A nanobody against a surface-adhesin protein E-like domain

A tryptophan on a β-strand, in the company of tyrosines and aliphatic side chains, marks the site considered here. It belongs to a surface-adhesin protein E-like domain-containing protein from Enterobacterales. The structures and binding effects described, however plausible, are computed rather than measured.

The target sequence is: MKFPLWLMFFLLTGCALKNTTSPDTPAKKPAGLIKLLSDDHAINYADLRMVSMYQGNSHLRRFYTINNYKETKRISSQPPVYVNSSRMINVINCDKNQRSVMGWTLFTKPYAEGDIIYAKPDIGQWESFPPKSIIGMLAQLVCKIPADRLNPEPGQDIRKPLLDN

The starting nanobody is: QVQLQESGGGLVQAGGSLRVSCAASGRTIGLYNMAWFRQAPGKEREFLAAMAWDGSTDYGDSVRGRFTISRDYAKNSVDLQLDGLRPEDTAVYYCAARLGPMLRRSAESYEYWGQGTQVTVSS

Predicted starting complex, target first:
Amino acid sequence: MKFPLWLMFFLLTGCALKNTTSPDTPAKKPAGLIKLLSDDHAINYADLRMVSMYQGNSHLRRFYTINNYKETKRISSQPPVYVNSSRMINVINCDKNQRSVMGWTLFTKPYAEGDIIYAKPDIGQWESFPPKSIIGMLAQLVCKIPADRLNPEPGQDIRKPLLDN
Amino acid sequence: QVQLQESGGGLVQAGGSLRVSCAASGRTIGLYNMAWFRQAPGKEREFLAAMAWDGSTDYGDSVRGRFTISRDYAKNSVDLQLDGLRPEDTAVYYCAARLGPMLRRSAESYEYWGQGTQVTVSS
């Protein structure tokens, strides 16, 4: 029985790595995000479902805000890395009516979804806010929650970010 | 660590324009809030302009409308365009960088600093 002499040469097709993010497929807004404002840059949301104490202090109220960027943000060229949302840790001092942002996380998809690109606590700065501002209204909401009805304070996220610190 | 080096300072006549540049090395500037400050002899550092990692900007009141901050990811640099210069704009101009979610106006908030570039405006 004769073997065929015609062995096909197989070229390995290079599998391109999938993009780290794509805004082409619209993401659905998760339930429980409250739109605060929209400008040319981003749509800002509050997540008031997860209000907690900050560092065990019942006078400090911790909650997330999220920026959904209207245009993908490129923050690295090699490797190419694109940010579509950020999530910030907000803390309200209910005694002094001050706010501080104590950390942030960057995400590949809108609504703080997808891969974590970068995450770090920050040394916050306490800033007063007008009572009739968006932050003033949020402070009224989060400060009225009885301490025994607050969510547990979130732990550290153990997922590895895409970018080194 | 990010390292910063300013350039583009010099002597210019009143009413003129100048562009100062801040080249960053060691890390991409994409995660950093970048700012420009200036300091004249015997005065405190003055906030001029900042650009957050996400592209948001802030300007000091004394320079709003005259100075424009911009950045270039390919060059890993942040520039400040100085228009309508006056003799009181004479100072050493400093670039600074801060890793964090928020822009800051206070010099104490910034971790990394360049060596400065002199801008002198003659009458």
């Amino acid at each position: 029985m004769k073997f065929p002499l015609w062995l096909m040469f197989f070229l390995l097709t290079g599998c391109a790595l999938k993009n780290t993010t794509s805004p082409d497929t619209p993401a659905k807004k998760p339930a429980g995000l409250i739109k605060l404002l929209s400008d040319d840059h981003a749509i800002n949301y509050a997540d008031l479902r997860m209000v907690s104490m900050y560092q065990g202090n019942s006078h400090l109220r911790r909650f997330y805000t999220i920026n959904n960027y209207k245009e993908t943000k490129r923050i690295s060229s090699q490797p190419p890395v694109y940010v579509n949302s950020s999530r910030m840790i907000n803390v309200i001092n209910c005694d002094k009516n001050q706010r501080s942002v104590m950390g942030w996380t960057l995400f590949t998809k809108p609504y703080a979804e997808g891969d974590i690109i970068y995450a770090k606590p920050d040394i916050g700065q306490w800033e007063s806010f007008p009572p009739k501002s968006i932050i003033g209204m949020l402070a009224q909401l989060v400060c009225k929650i009885p301490a025994d009805r607050l969510n547990p304070e979130p732990g550290q996220d153990i997922r590895k970010p895409l970018l080194d610190n | 660590q990010v390292q910063l080096q300013e350039s583009g300072g010099g002597l210019v006549q009143a009413g003129g324009s100048l562009r100062v540049s801040c080249a960053a090395s060691g890390r991409t500037i994409g995660l950093y809030n970048m700012a420009w400050f200036r300091q004249a002899p015997g005065k405190e550092r003055e906030f001029l302009a900042a650009m957050a990692w996400d592209g948001s900007t802030d300007y000091g009141d004394s320079v709003r409308g005259r100075f424009t901050i911009s950045r270039d990811y390919a060059k890993n640099s942040v520039d400040l365009q100085l228009d309508g210069l006056r003799p009181e704009d004479t100072a050493v101009y400093y670039c600074a960088a801060r890793l964090g979610p928020m822009l800051r106006r206070s010099a104490e908030s910034y971790e990394y600093w360049g060596q400065g570039t002199q801008v002198t405006v003659s009458s």

Numbering is sequential along each chain and follows no antibody scheme. Initially, the target's Trp104 meets binder Trp53 from CDR2 and Pro101 from CDR3, while CDR1 reaches target Ile75, Tyr118 and Asp164. Each candidate is made from, and compared with, the best design so far, called the template.

The first candidate carries L31Q and P101N. Binder Leu31 rests against target Ile75 and Tyr118, and Pro101 against target Met88, Val101, Trp104 and Asp122. In this variant, predicted recognition of the target is far poorer than in the template. No reliable pose emerges; polar amides plausibly suit these largely nonpolar patches badly, although neither swap can be blamed alone.

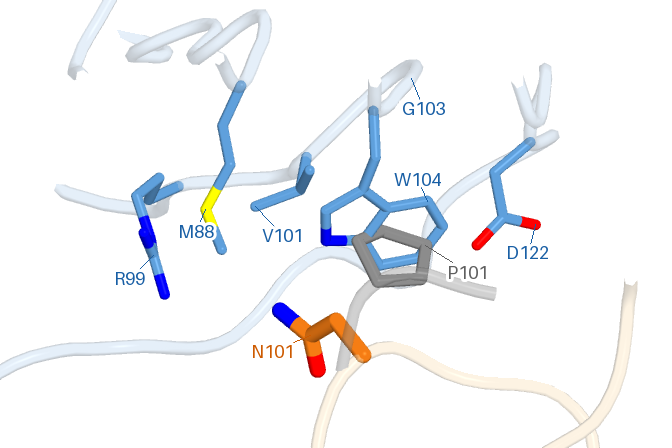
P101N beside target Met88, Val101 and Trp104, with the old side chain gray, the new one orange and target residues blue. Here and below, any dashes link polar atoms that lie close in one sampled model; the text counts only contacts that most of the models share.

The next combines G30M, G100V and M102Y. Binder Gly30 grazes target Ile75, Gly100 grazes target Trp104 and Asp122, and Met102 lies against target Val101. The modelled variant behaves as a severely compromised binder. Its placement is uncertain, but a branched valine may crowd the target tryptophan or restrict a bend that glycine allows.

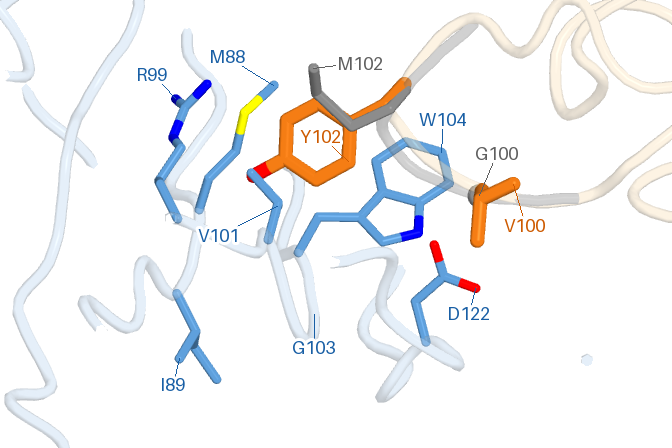
M102Y and G100V, laid onto the template's pose, near target Met88, Val101 and Trp104.

G30I, M102W and R104Y revisit two of those positions and replace binder Arg104, which hydrogen-bonds to target Gln125. Given these swaps, the variant is expected to roughly equal the template in binding, and it is not kept. The pose changes: binder Trp102 meets target Tyr69, Tyr104 hydrogen-bonds to target Asn67, and Ile30 finds no lasting partner. The new aromatic contacts may offset those given up.

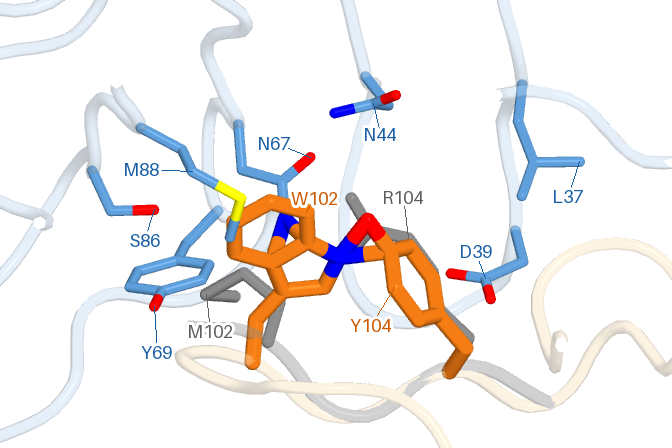
R104Y and M102W near target Asn67 and Tyr69, with the old binder laid onto the new pose.

L31F, W53I and G100T alter all three loops. Besides binder Leu31 and Gly100, they replace Trp53, which spans target Tyr69, Val83, Ser86, Trp104 and Leu106. Predicted recognition is much poorer than in the template. No dependable pose is found, though isoleucine seems unlikely to cover the surface that the broad indole ring does.

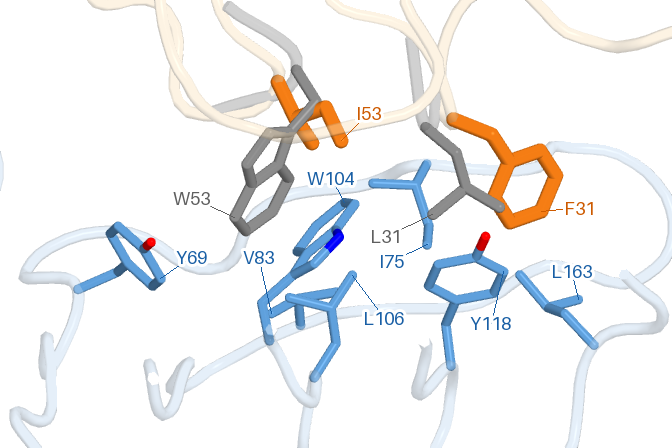
L31F and W53I, laid onto the template's pose, among target Tyr69, Ile75, Trp104 and Tyr118.

Another candidate brings A52S, R98K and E111D. Binder Arg98 forms a salt bridge with target Asp122, whereas Ala52 and Glu111 have no persistent target contact. The modelled variant behaves as an improved binder and becomes the template. None of the new side chains steadily touches the target. Binder Arg104 gains a salt bridge to target Glu127 while losing its packing against Gln125, and binder Pro101 no longer rests on target Val101 and Asp122. CDR3 may have resettled, but the contacts do not clearly explain the gain.

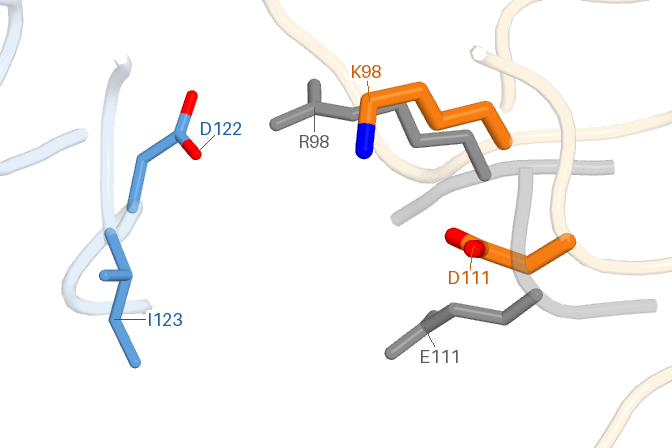
R98K and E111D, shown with target Asp122 and Ile123.

T28A, S56E and R104A follow. In the template, binder Thr28 hydrogen-bonds to the backbone of target Ile75 and touches Ser76; binder Ser56 has no steady partner, and Arg104 pairs with target Glu127. Given these swaps, the variant is expected to surpass the template in binding, and all three are carried forward. Binder Ala28 still touches target Ser76, but the salt bridge is gone and Glu56 sits near the like-charged target Asp39. Elsewhere, binder Tyr73 leaves target Ile75, and Asp54 regains a hydrogen bond to target Tyr69 seen in the starting design. That bond may help, since the local changes offer little explanation.

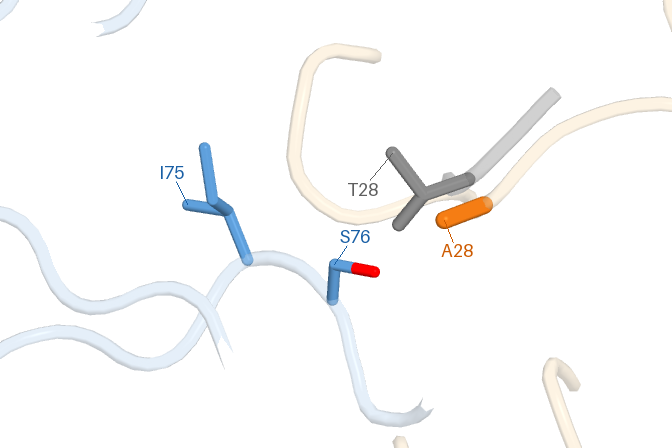
T28A beside target Ile75 and Ser76.

The next swaps are L31F, L99F and P101L. Binder Leu31 lies on target Ile75 and Tyr118, Leu99 on target Lys120, and Pro101 on target Met88, Trp104 and Ile123. In this variant, computed recognition is far poorer than in the template. The binder cannot be placed with confidence. All three positions remain hydrophobic, which suggests that size and shape matter too.

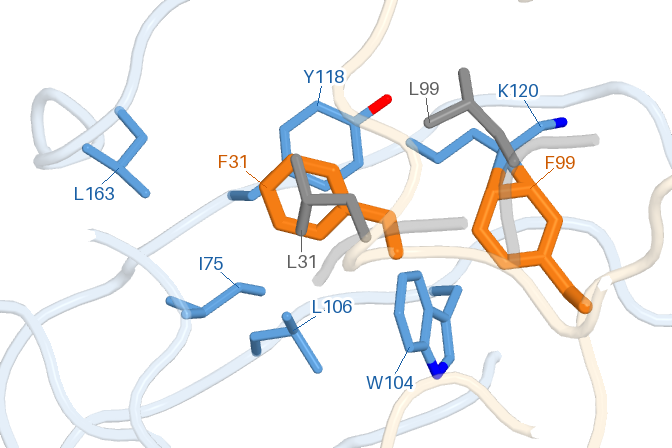
L31F and L99F near target Ile75, Trp104, Tyr118 and Lys120.

A28T, I29F and D54P come together. Binder Ala28 touches target Ser76, Ile29 has no steady contact, and Asp54 hydrogen-bonds to target Tyr69 and, through its backbone, to target Lys73. The modelled variant behaves as a much weaker binder. Thr28 only brushes target Leu163 and Asp164, and Phe29 stays unengaged. Pro54 lies against both of the aspartate's partners and keeps the backbone bond, but cannot hydrogen-bond to the tyrosine, while binder Trp53 loses target Ser86. A disturbed CDR2 is one likely cause.

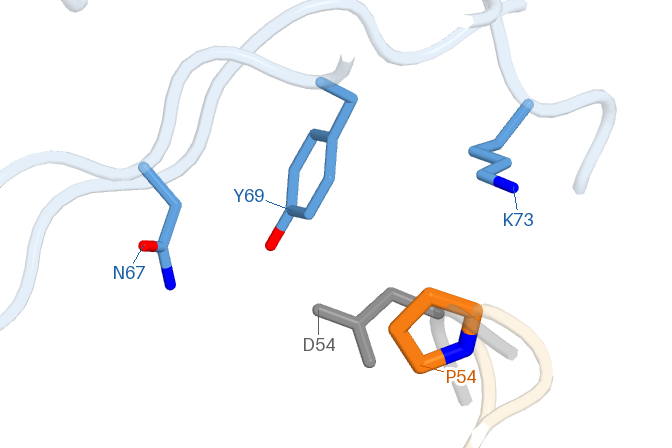
D54P beside target Asn67, Tyr69 and Lys73.

R27L, A28P and W53L replace binder Arg27, which hydrogen-bonds to the backbone of target Asp164, Ala28 beside target Ser76, and Trp53 on the patch around target Tyr69 and Trp104. The variant is expected to fall far short of the template in binding. It has no trustworthy pose. Like isoleucine, leucine may be too small at position 53, although the CDR1 swaps could also contribute.

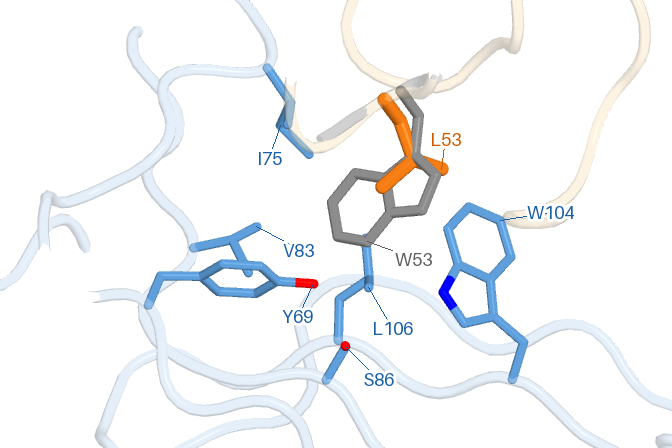
W53L, laid onto the template's pose, among target Tyr69, Val83, Trp104 and Leu106.

R27E, L31S and D54Q change the binder residues that meet target Asp164, the Ile75 and Tyr118 pair, and Tyr69, respectively. Predicted recognition is far poorer than in the template, and no settled pose results. Glutamate cannot donate arginine's hydrogen bond and may be repelled by the target aspartate, while serine presumably gives up leucine's nonpolar packing.

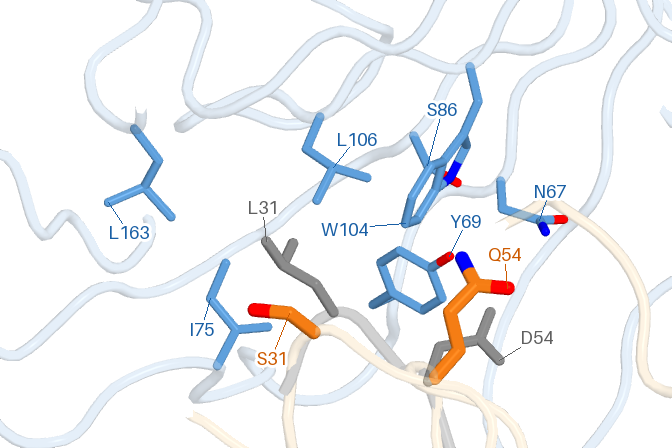
L31S and D54Q, laid onto the template's pose, near target Tyr69, Ile75 and Leu106.

G100M, P101I and M102A rewrite consecutive CDR3 residues. Binder Gly100 skims target Trp104 and Lys120, Pro101 rests on target Met88, Trp104 and Ile123, and Met102 lightly touches target Arg99, Val101 and Ile123. The modelled variant behaves as a badly compromised binder. Its contacts cannot be assigned, but the glycine and proline may together set a turn that fits against the target tryptophan.

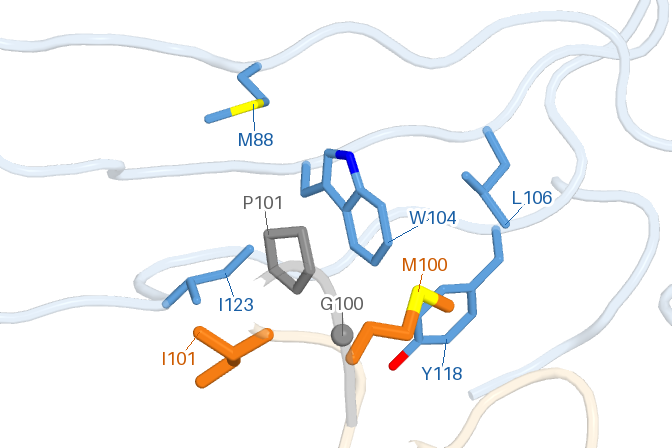
P101I and G100M near target Met88, Trp104 and Ile123.

L31S, D54N and E56L replace binder Leu31 on target Ile75 and Tyr118, Asp54 at target Tyr69 and Lys73, and Glu56 near target Asp39. Given these swaps, binding is expected to fall far below the template's. No convincing pose is obtained. Any relief of charge repulsion at position 56 seems outweighed by losing the leucine, the aspartate or both.

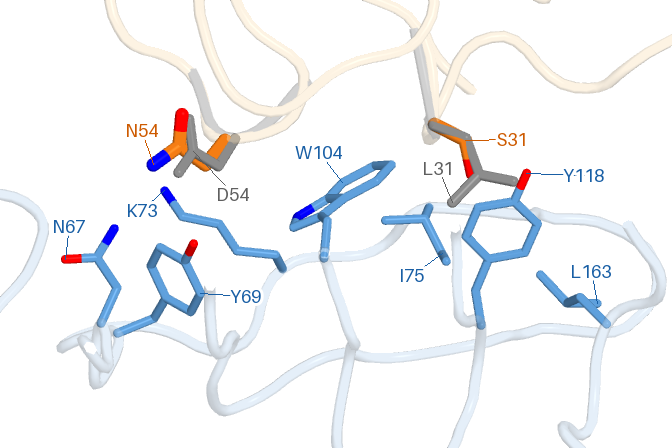
L31S and D54N, laid onto the template's pose, near target Tyr69, Lys73, Ile75 and Tyr118.

L99F, G100Y and P101Y put aromatic rings in the binder stretch that runs past target Lys120, Trp104 and Met88. In this variant, predicted recognition is much poorer than in the template. The pose is unresolved; the rings probably need more room than the site offers, or alter the loop's shape.

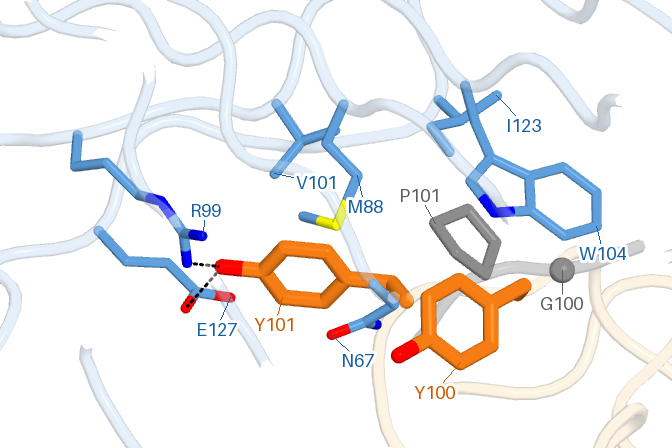
P101Y and G100Y near target Met88, Val101, Trp104 and Ile123.

A28L and A104R replace two binder alanines, the first touching target Ser76 and the second lacking a steady partner. The modelled variant behaves as an improved binder and becomes the template. Leu28 reaches target Tyr118, and Arg104 restores the salt bridge to target Glu127. Binder Leu31 adds target Leu106 and Leu99 adds target Trp104, though Trp53 loses target Val83. Wider nonpolar packing and charge pairing may both help, and their shares cannot be separated.

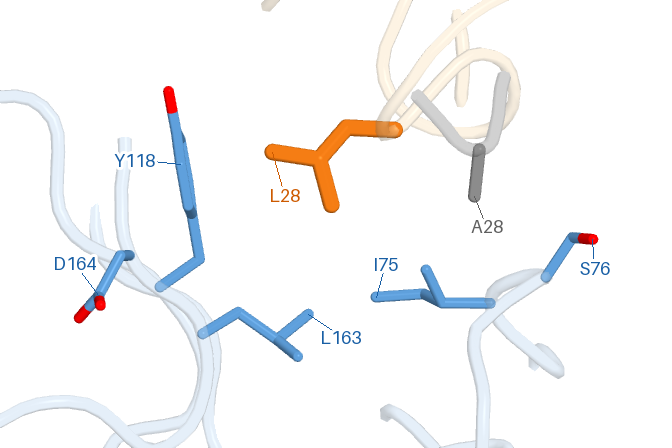
A28L among target Ile75, Ser76, Tyr118 and Leu163.

A further candidate carries I29L, D54P and L99F. Binder Ile29 has no lasting contact, Asp54 bonds to target Tyr69 and Lys73, and Leu99 lies on target Trp104 and Lys120. The variant is expected to fall far short of the template in binding. Leu29 remains unengaged and Phe99 adds target Tyr118, but Pro54 loses the hydrogen bonds and merely rests on target Tyr69. Nearby, the backbone of binder Gly55 bonds to target His41, Trp53 regains target Val83, and Glu56 again approaches target Asp39. As with the earlier proline at 54, a rearranged CDR2 is a plausible cause.

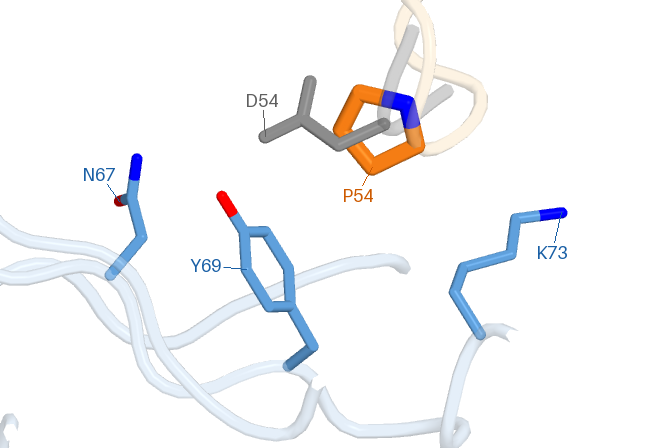
D54P shown with target Asn67, Tyr69 and Lys73.

The best design is therefore the template produced by A28L and A104R. It differs from the start by T28L, A52S, S56E, R98K and E111D, and is predicted to bind far better.

Its sequence is: QVQLQESGGGLVQAGGSLRVSCAASGRLIGLYNMAWFRQAPGKEREFLAAMSWDGETDYGDSVRGRFTISRDYAKNSVDLQLDGLRPEDTAVYYCAAKLGPMLRRSAESYDYWGQGTQVTVSS

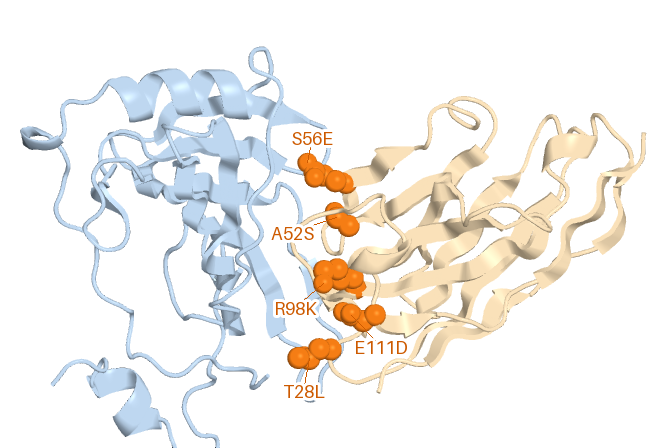
The whole final complex, with the target pale blue, the binder pale orange and the side chains that differ from the start as orange spheres.

The predictions favor a binder that surrounds target Trp104 with closely fitted nonpolar residues: leucines at 31 and 99, a broad tryptophan at 53, and proline at 101, preceded by a glycine whose backbone bonds to target Lys120. Binder Leu28 extends this surface to target Tyr118, and Met102 to target Val101. Around it, the favored polar links join binder Asp54 to target Tyr69 and Lys73, Arg27 to the backbone of target Asp164, and Arg104 to target Glu127, although one candidate improves while losing that salt bridge.

The predictions disfavor candidates with polar or aromatic residues at binder position 31, smaller aliphatic ones at 53, proline or an amide at 54, phenylalanine at 99, or replacements for Gly100 and Pro101. Because every swap comes in combination with others, these preferences are inferred from recurring patterns rather than established position by position.